Mutants of a nanobody designed against an acyl-CoA thioesterase

The target was an acyl-CoA thioesterase from Pseudomonadota: MDAYGHLNNTLYFRFFEQARVEWIEQLGFPVRSEAESGPVIIHADCTFLIPVNYPATAEVRLYAGRPGRSSLMTWYELYVEGDERMYASGSAKVVWMHVETGKSAPLPDSVRALFPD

The starting binder, a nanobody numbered sequentially along its chain, was: QVQLVESGGGLVQAGDSLRLSCAASGRTFPIIDMAWFRQAPGKEREFVAAIYRGNGKTYYADSVRGRFTISKDNAKNTVNLRMNSLKSEDTAIYYCAAQTYYSGRKADPESSYNYWGQGTQVTVSS

All structures and outcomes reflect a computational prediction of the interface, and none was measured in a laboratory.

The Y52I/G54A mutant was expected to bind more avidly than the starting design and became the baseline. In CDR2, I52 only grazed target Q26, where the tyrosine had rested, while A54 settled against Q26 and L27. Binder I31 gained contact with target W23, L62 and Y63, although binder N55 lost its hydrogen bond to the Q26 backbone. The added nonpolar packing may have outweighed that loss.

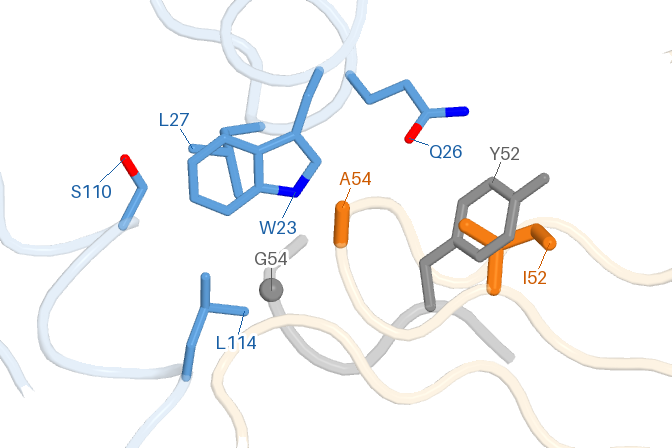
Y52I/G54A near target W23, Q26 and L27, with old side chains gray, new ones orange and target residues blue. Here and below, any dashes link polar atoms that lie close in one sampled model; a bond that most other predictions lack is treated as absent in the text.

With P30A/G104S, the modelled binder held the target more firmly, and both mutations were kept. A30 in CDR1 retained contact with target L114 and F115 and formed a backbone hydrogen bond with A64, plausibly because alanine has the amide hydrogen that proline lacks. S104 in CDR3 hydrogen-bonded to the target's V60 backbone. Binder R27 gained contacts with target L114 and F115, while I31 lost its packing.

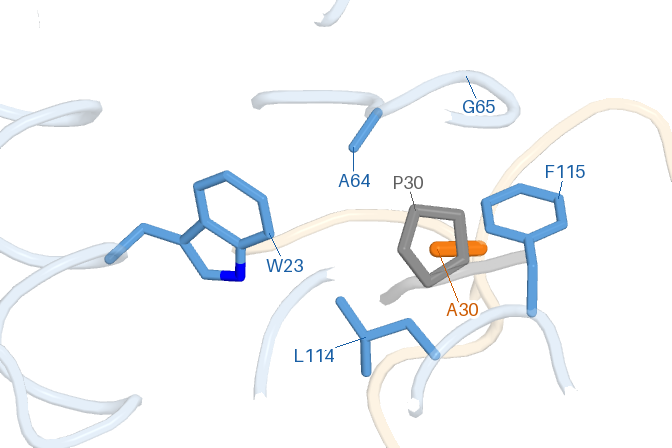
P30A beside target A64, L114 and F115.

When R27G/F29S was introduced, predicted affinity fell sharply, and the baseline stood. R27 had bonded to the target's L114 backbone and lain against F115, while F29 had met Y63 and W75. Neither small replacement kept a steady contact, and the A30 backbone bond disappeared. Stripping these CDR1 side chains probably left the aromatic patch poorly covered.

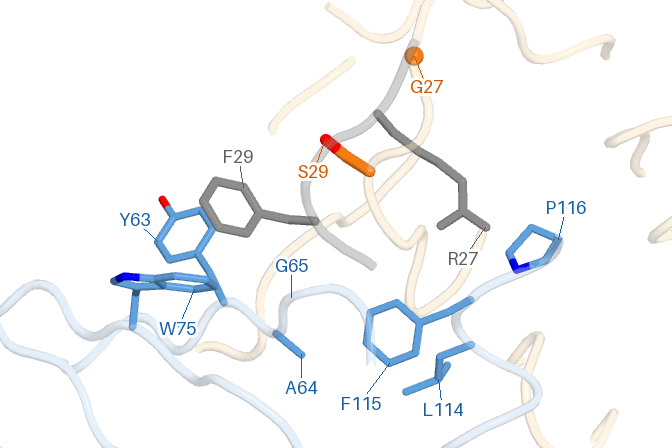
R27G/F29S near target Y63, W75, L114 and F115.

The D33N/D108S mutant was expected to bind more avidly than the baseline and replaced it. Neither position, in CDR1 and CDR3 respectively, touched the target steadily before or after, so contacts did not explain the gain. Removing negative charge may have acted indirectly.

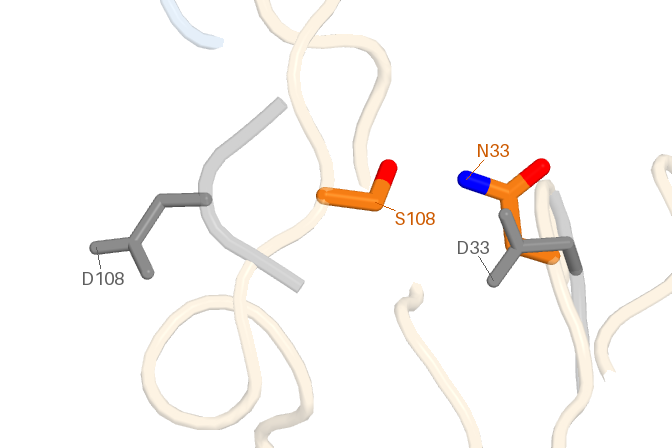
D33N/D108S, with no target residue close enough to draw.

With Q99V/A107P, the modelled binder held the target less firmly, and the pair was dropped. Neither CDR3 position made steady target contact in either form, but binder I32 lost its packing against target W23, perhaps through a change in loop shape.

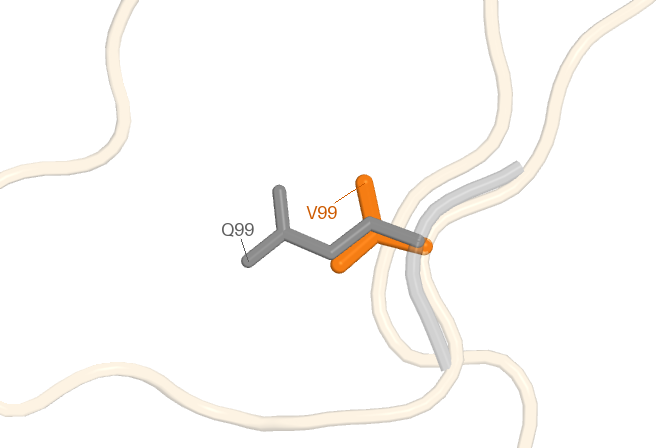
Q99V, with no target residue close enough to draw.

On introduction of T28K/Y102M, predicted affinity fell, and the baseline was retained. Position 28 in CDR1 stayed peripheral. In CDR3, Y102 had lain against target A19, E22, W23 and Q26 and hydrogen-bonded to E22. Methionine kept A19, W23 and a backbone bond to L62 but lost E22 and Q26, suggesting that this helix suited a ring with a polar tip.

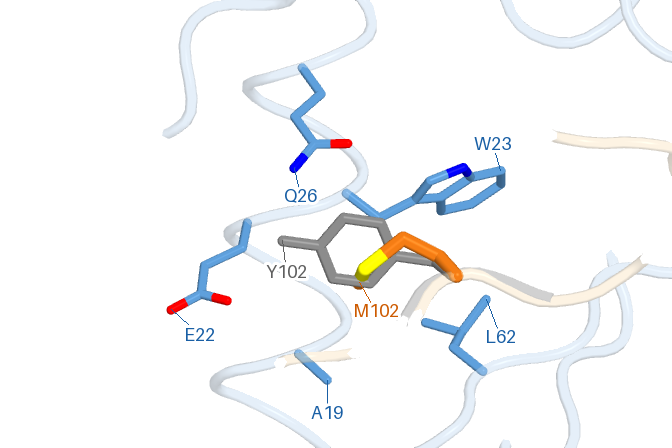
Y102M among target A19, E22, W23, Q26 and L62.

The A54W/Y101M mutant was expected to bind far less avidly and was set aside. W54 extended beyond target L27 to Q26 and L114, and M101 in CDR3 still met R61 and Y63. However, binder R27 lost its hold on target L114 and F115, and binder R105 its salt bridge with target E81. The bulky tryptophan may have shifted the binder, though the missing tyrosine ring could also have mattered.

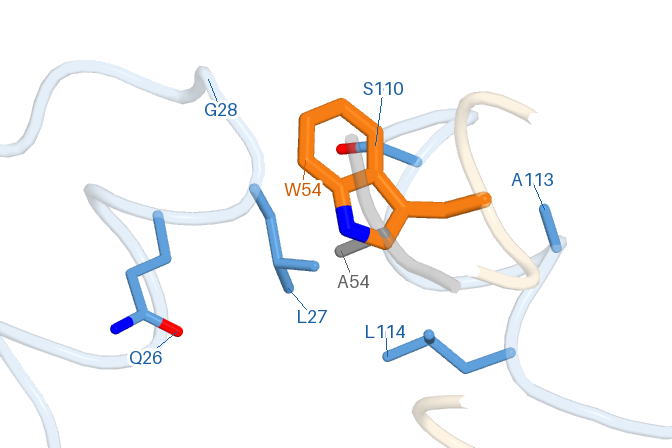
A54W beside target Q26, L27 and L114.

With R53S/R105E, the modelled binder held the target about as firmly, leaving the baseline unchanged. Position 53 in CDR2 remained marginal. E105 in CDR3 stayed against target E59 but lost the E81 salt bridge, while binder A54 gained contact with target Q26. That bridge therefore appeared dispensable here.

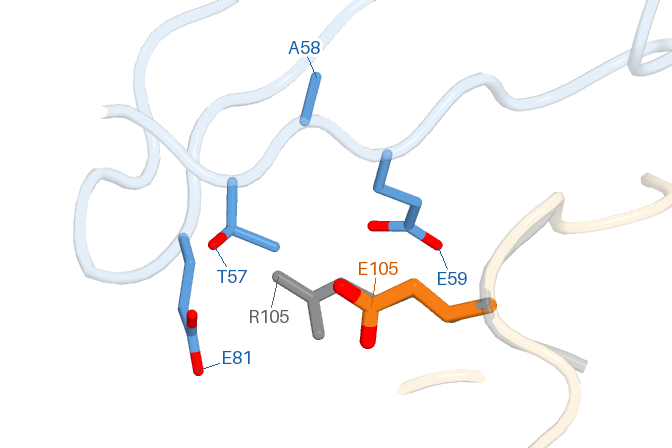
R105E near target E59 and E81.

When Y101L/Y102H was introduced, predicted affinity fell sharply, and the mutant was discarded. The tyrosines had spanned the target's R61–Y63 strand and the A19–Q26 helix. Without them no reliable binding arrangement emerged, suggesting that the pair anchored CDR3.

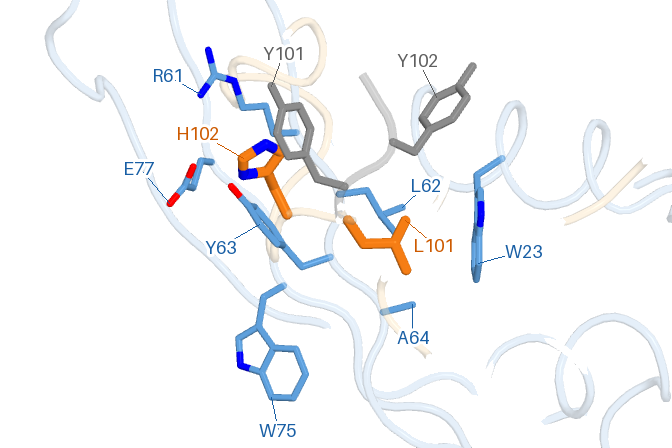
Y101L/Y102H laid onto the earlier design's pose, near target W23, R61, L62 and Y63.

The Y102F/S104Y mutant was expected to bind less avidly and was not kept. F102 preserved most of the ring's packing but, lacking a hydroxyl, lost the hydrogen bond to target E22. Y104 exchanged serine's bonds with target V60 for contact with Q18 and E22, and binder R105 lost target E59 and E81. Either mutation could have been responsible.

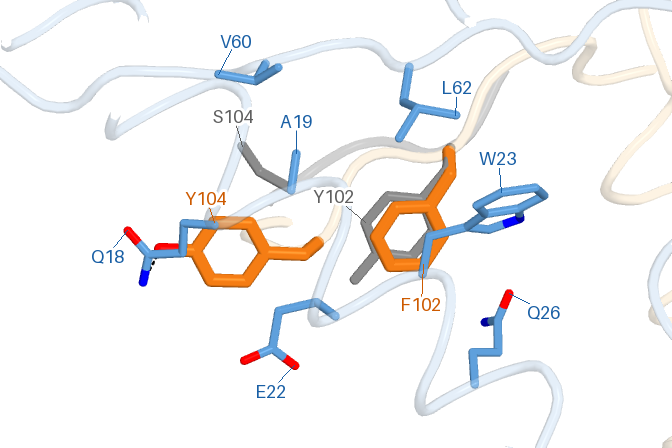
Y102F/S104Y near target Q18, E22, W23 and V60.

With T100R/Y102F, the modelled binder held the target far less firmly, and the baseline stood. No dependable pose was found. T100 in CDR3 had only brushed target Y63. Because F102 had still docked in the preceding mutant, the long, charged R100 was the likelier disruption, although it was not tested alone.

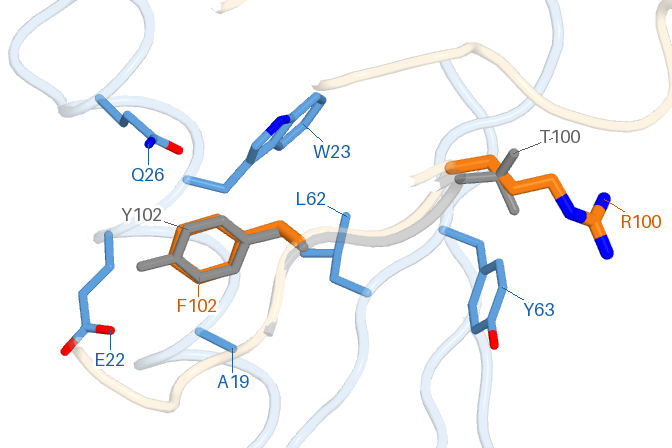
T100R/Y102F near target E22, W23 and Y63.

On introduction of F29L/R105G, predicted affinity fell, and neither mutation was retained. L29 made only glancing contacts where phenylalanine had rested against target Y63 and W75, and G105 gave up the E81 salt bridge and most contact with E59. Since that bridge had seemed dispensable, the lost aromatic ring was the more plausible cause.

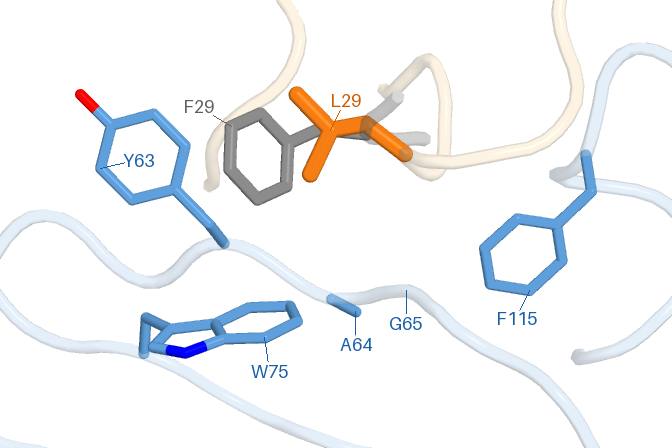
F29L near target Y63 and W75.

The F29Y/N55L mutant was expected to bind far less avidly and was dropped. L55 in CDR2 gained packing against target Q26 and L27, but Y29 lay against G65, R66 and F115 instead of Y63 and W75. Binder R27 and A30 lost their hydrogen bonds to the target backbone. The added hydroxyl may have fitted poorly in phenylalanine's site, or L55 may have shifted the binder.

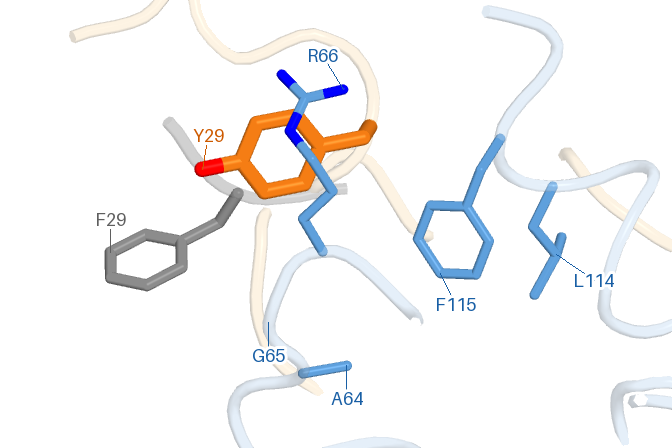
F29Y near target G65, R66 and F115, with the old binder laid onto the new pose.

With Y101L/Y102S, the modelled binder held the target far less firmly, and the baseline remained. Again no credible pose emerged. Leucine and serine presumably could not replace the rings against target R61, Y63 and W23, or the hydroxyl's reach to E22.

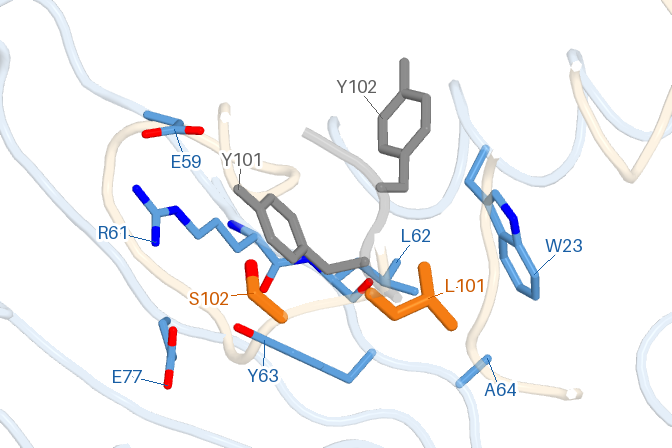
Y101L/Y102S laid onto the earlier design's pose, near target W23, R61 and Y63.

When Q99V/P109L was introduced, predicted affinity rose, and this mutant became the baseline. Neither CDR3 position contacted the target steadily. Binder R53 gained packing against target L114 and R105 a salt bridge with E59, while binder S103 and S104 lost hydrogen bonds to target E59 and V60. Given the earlier decline with Q99V/A107P, the partner mutation evidently mattered, perhaps by reshaping the loop.

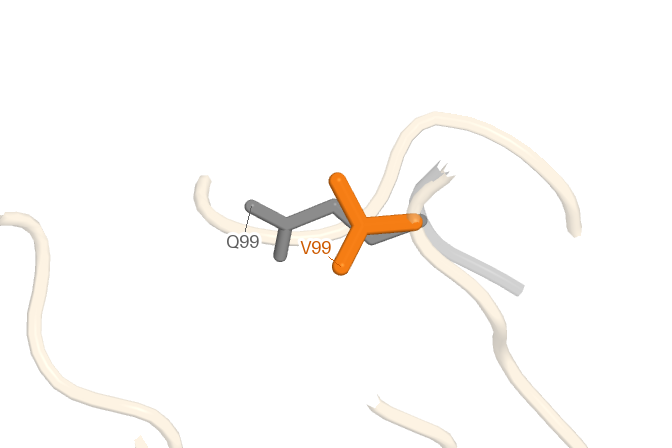
Q99V, with no target residue near enough to be shown.

The A30S/S103R mutant was expected to bind far less avidly and was not kept. S30 preserved alanine's contacts and added a hydrogen bond to the target's A64 backbone. In CDR3, however, R103 placed a positive charge near target R61, where serine had only skimmed E59 and V60. Repulsion was a likely cause, and binder R53 and R105 also lost packing.

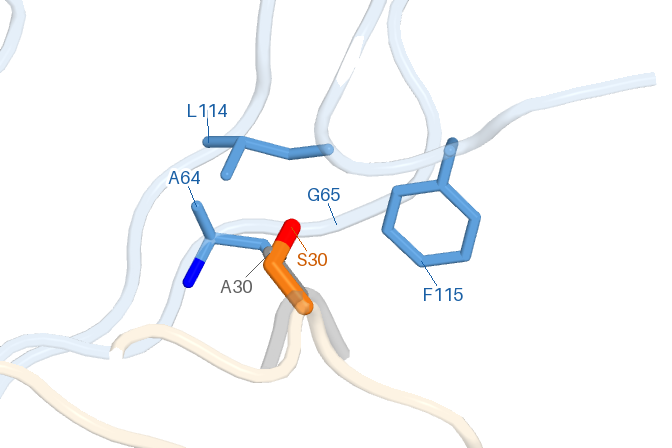
A30S beside target A64, L114 and F115.

With Y101W/S103P, the modelled binder held the target less firmly, and the baseline stood. W101 still lay against target R61 and Y63 but lost the hydrogen bond that tyrosine made to R61 in this baseline. P103 scarcely reached target V60. Binder Y102 also lost target A19, so the larger ring or the rigid proline may have displaced CDR3.

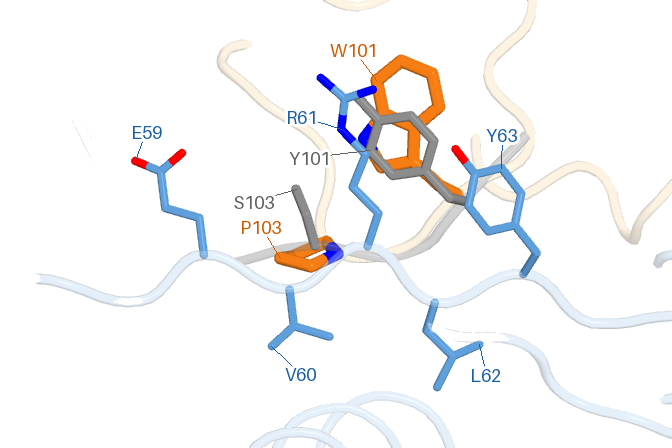
Y101W/S103P along target residues E59 to Y63.

The best design carried P30A/D33N/Y52I/G54A/Q99V/G104S/D108S/P109L, had a confidently modelled interface and was predicted to bind far better than the start: QVQLVESGGGLVQAGDSLRLSCAASGRTFAIINMAWFRQAPGKEREFVAAIIRANGKTYYADSVRGRFTISKDNAKNTVNLRMNSLKSEDTAIYYCAAVTYYSSRKASLESSYNYWGQGTQVTVSS

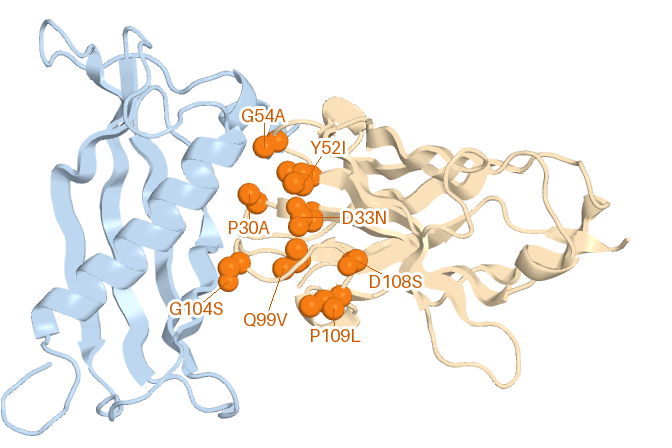
The final complex, with the target pale blue, the binder pale orange and side chains that differ from the start as orange spheres.

Overall, the predictions favored aromatic side chains at three binder positions: F29 against target Y63 and W75, Y101 against R61 and Y63, and Y102 along the A19–Q26 helix with a hydrogen bond to E22. Backbone pairing with the target strand, from binder A30 to A64 and Y102 to L62, accompanied them. Binder R27 and R53 bonded to the target's L114 backbone and R105 paired with E59, although the last two arginines had proved replaceable in an earlier baseline. Compact nonpolar residues at 52 and 54 suited the surface around target Q26.

The predictions disfavored mutants that replaced F29, Y101 or Y102, put arginine at 100 or 103, or placed large side chains at 54 or 104. Because mutations were always tested in pairs, these preferences remained inferences, and some predicted gains came from positions with no steady target contact.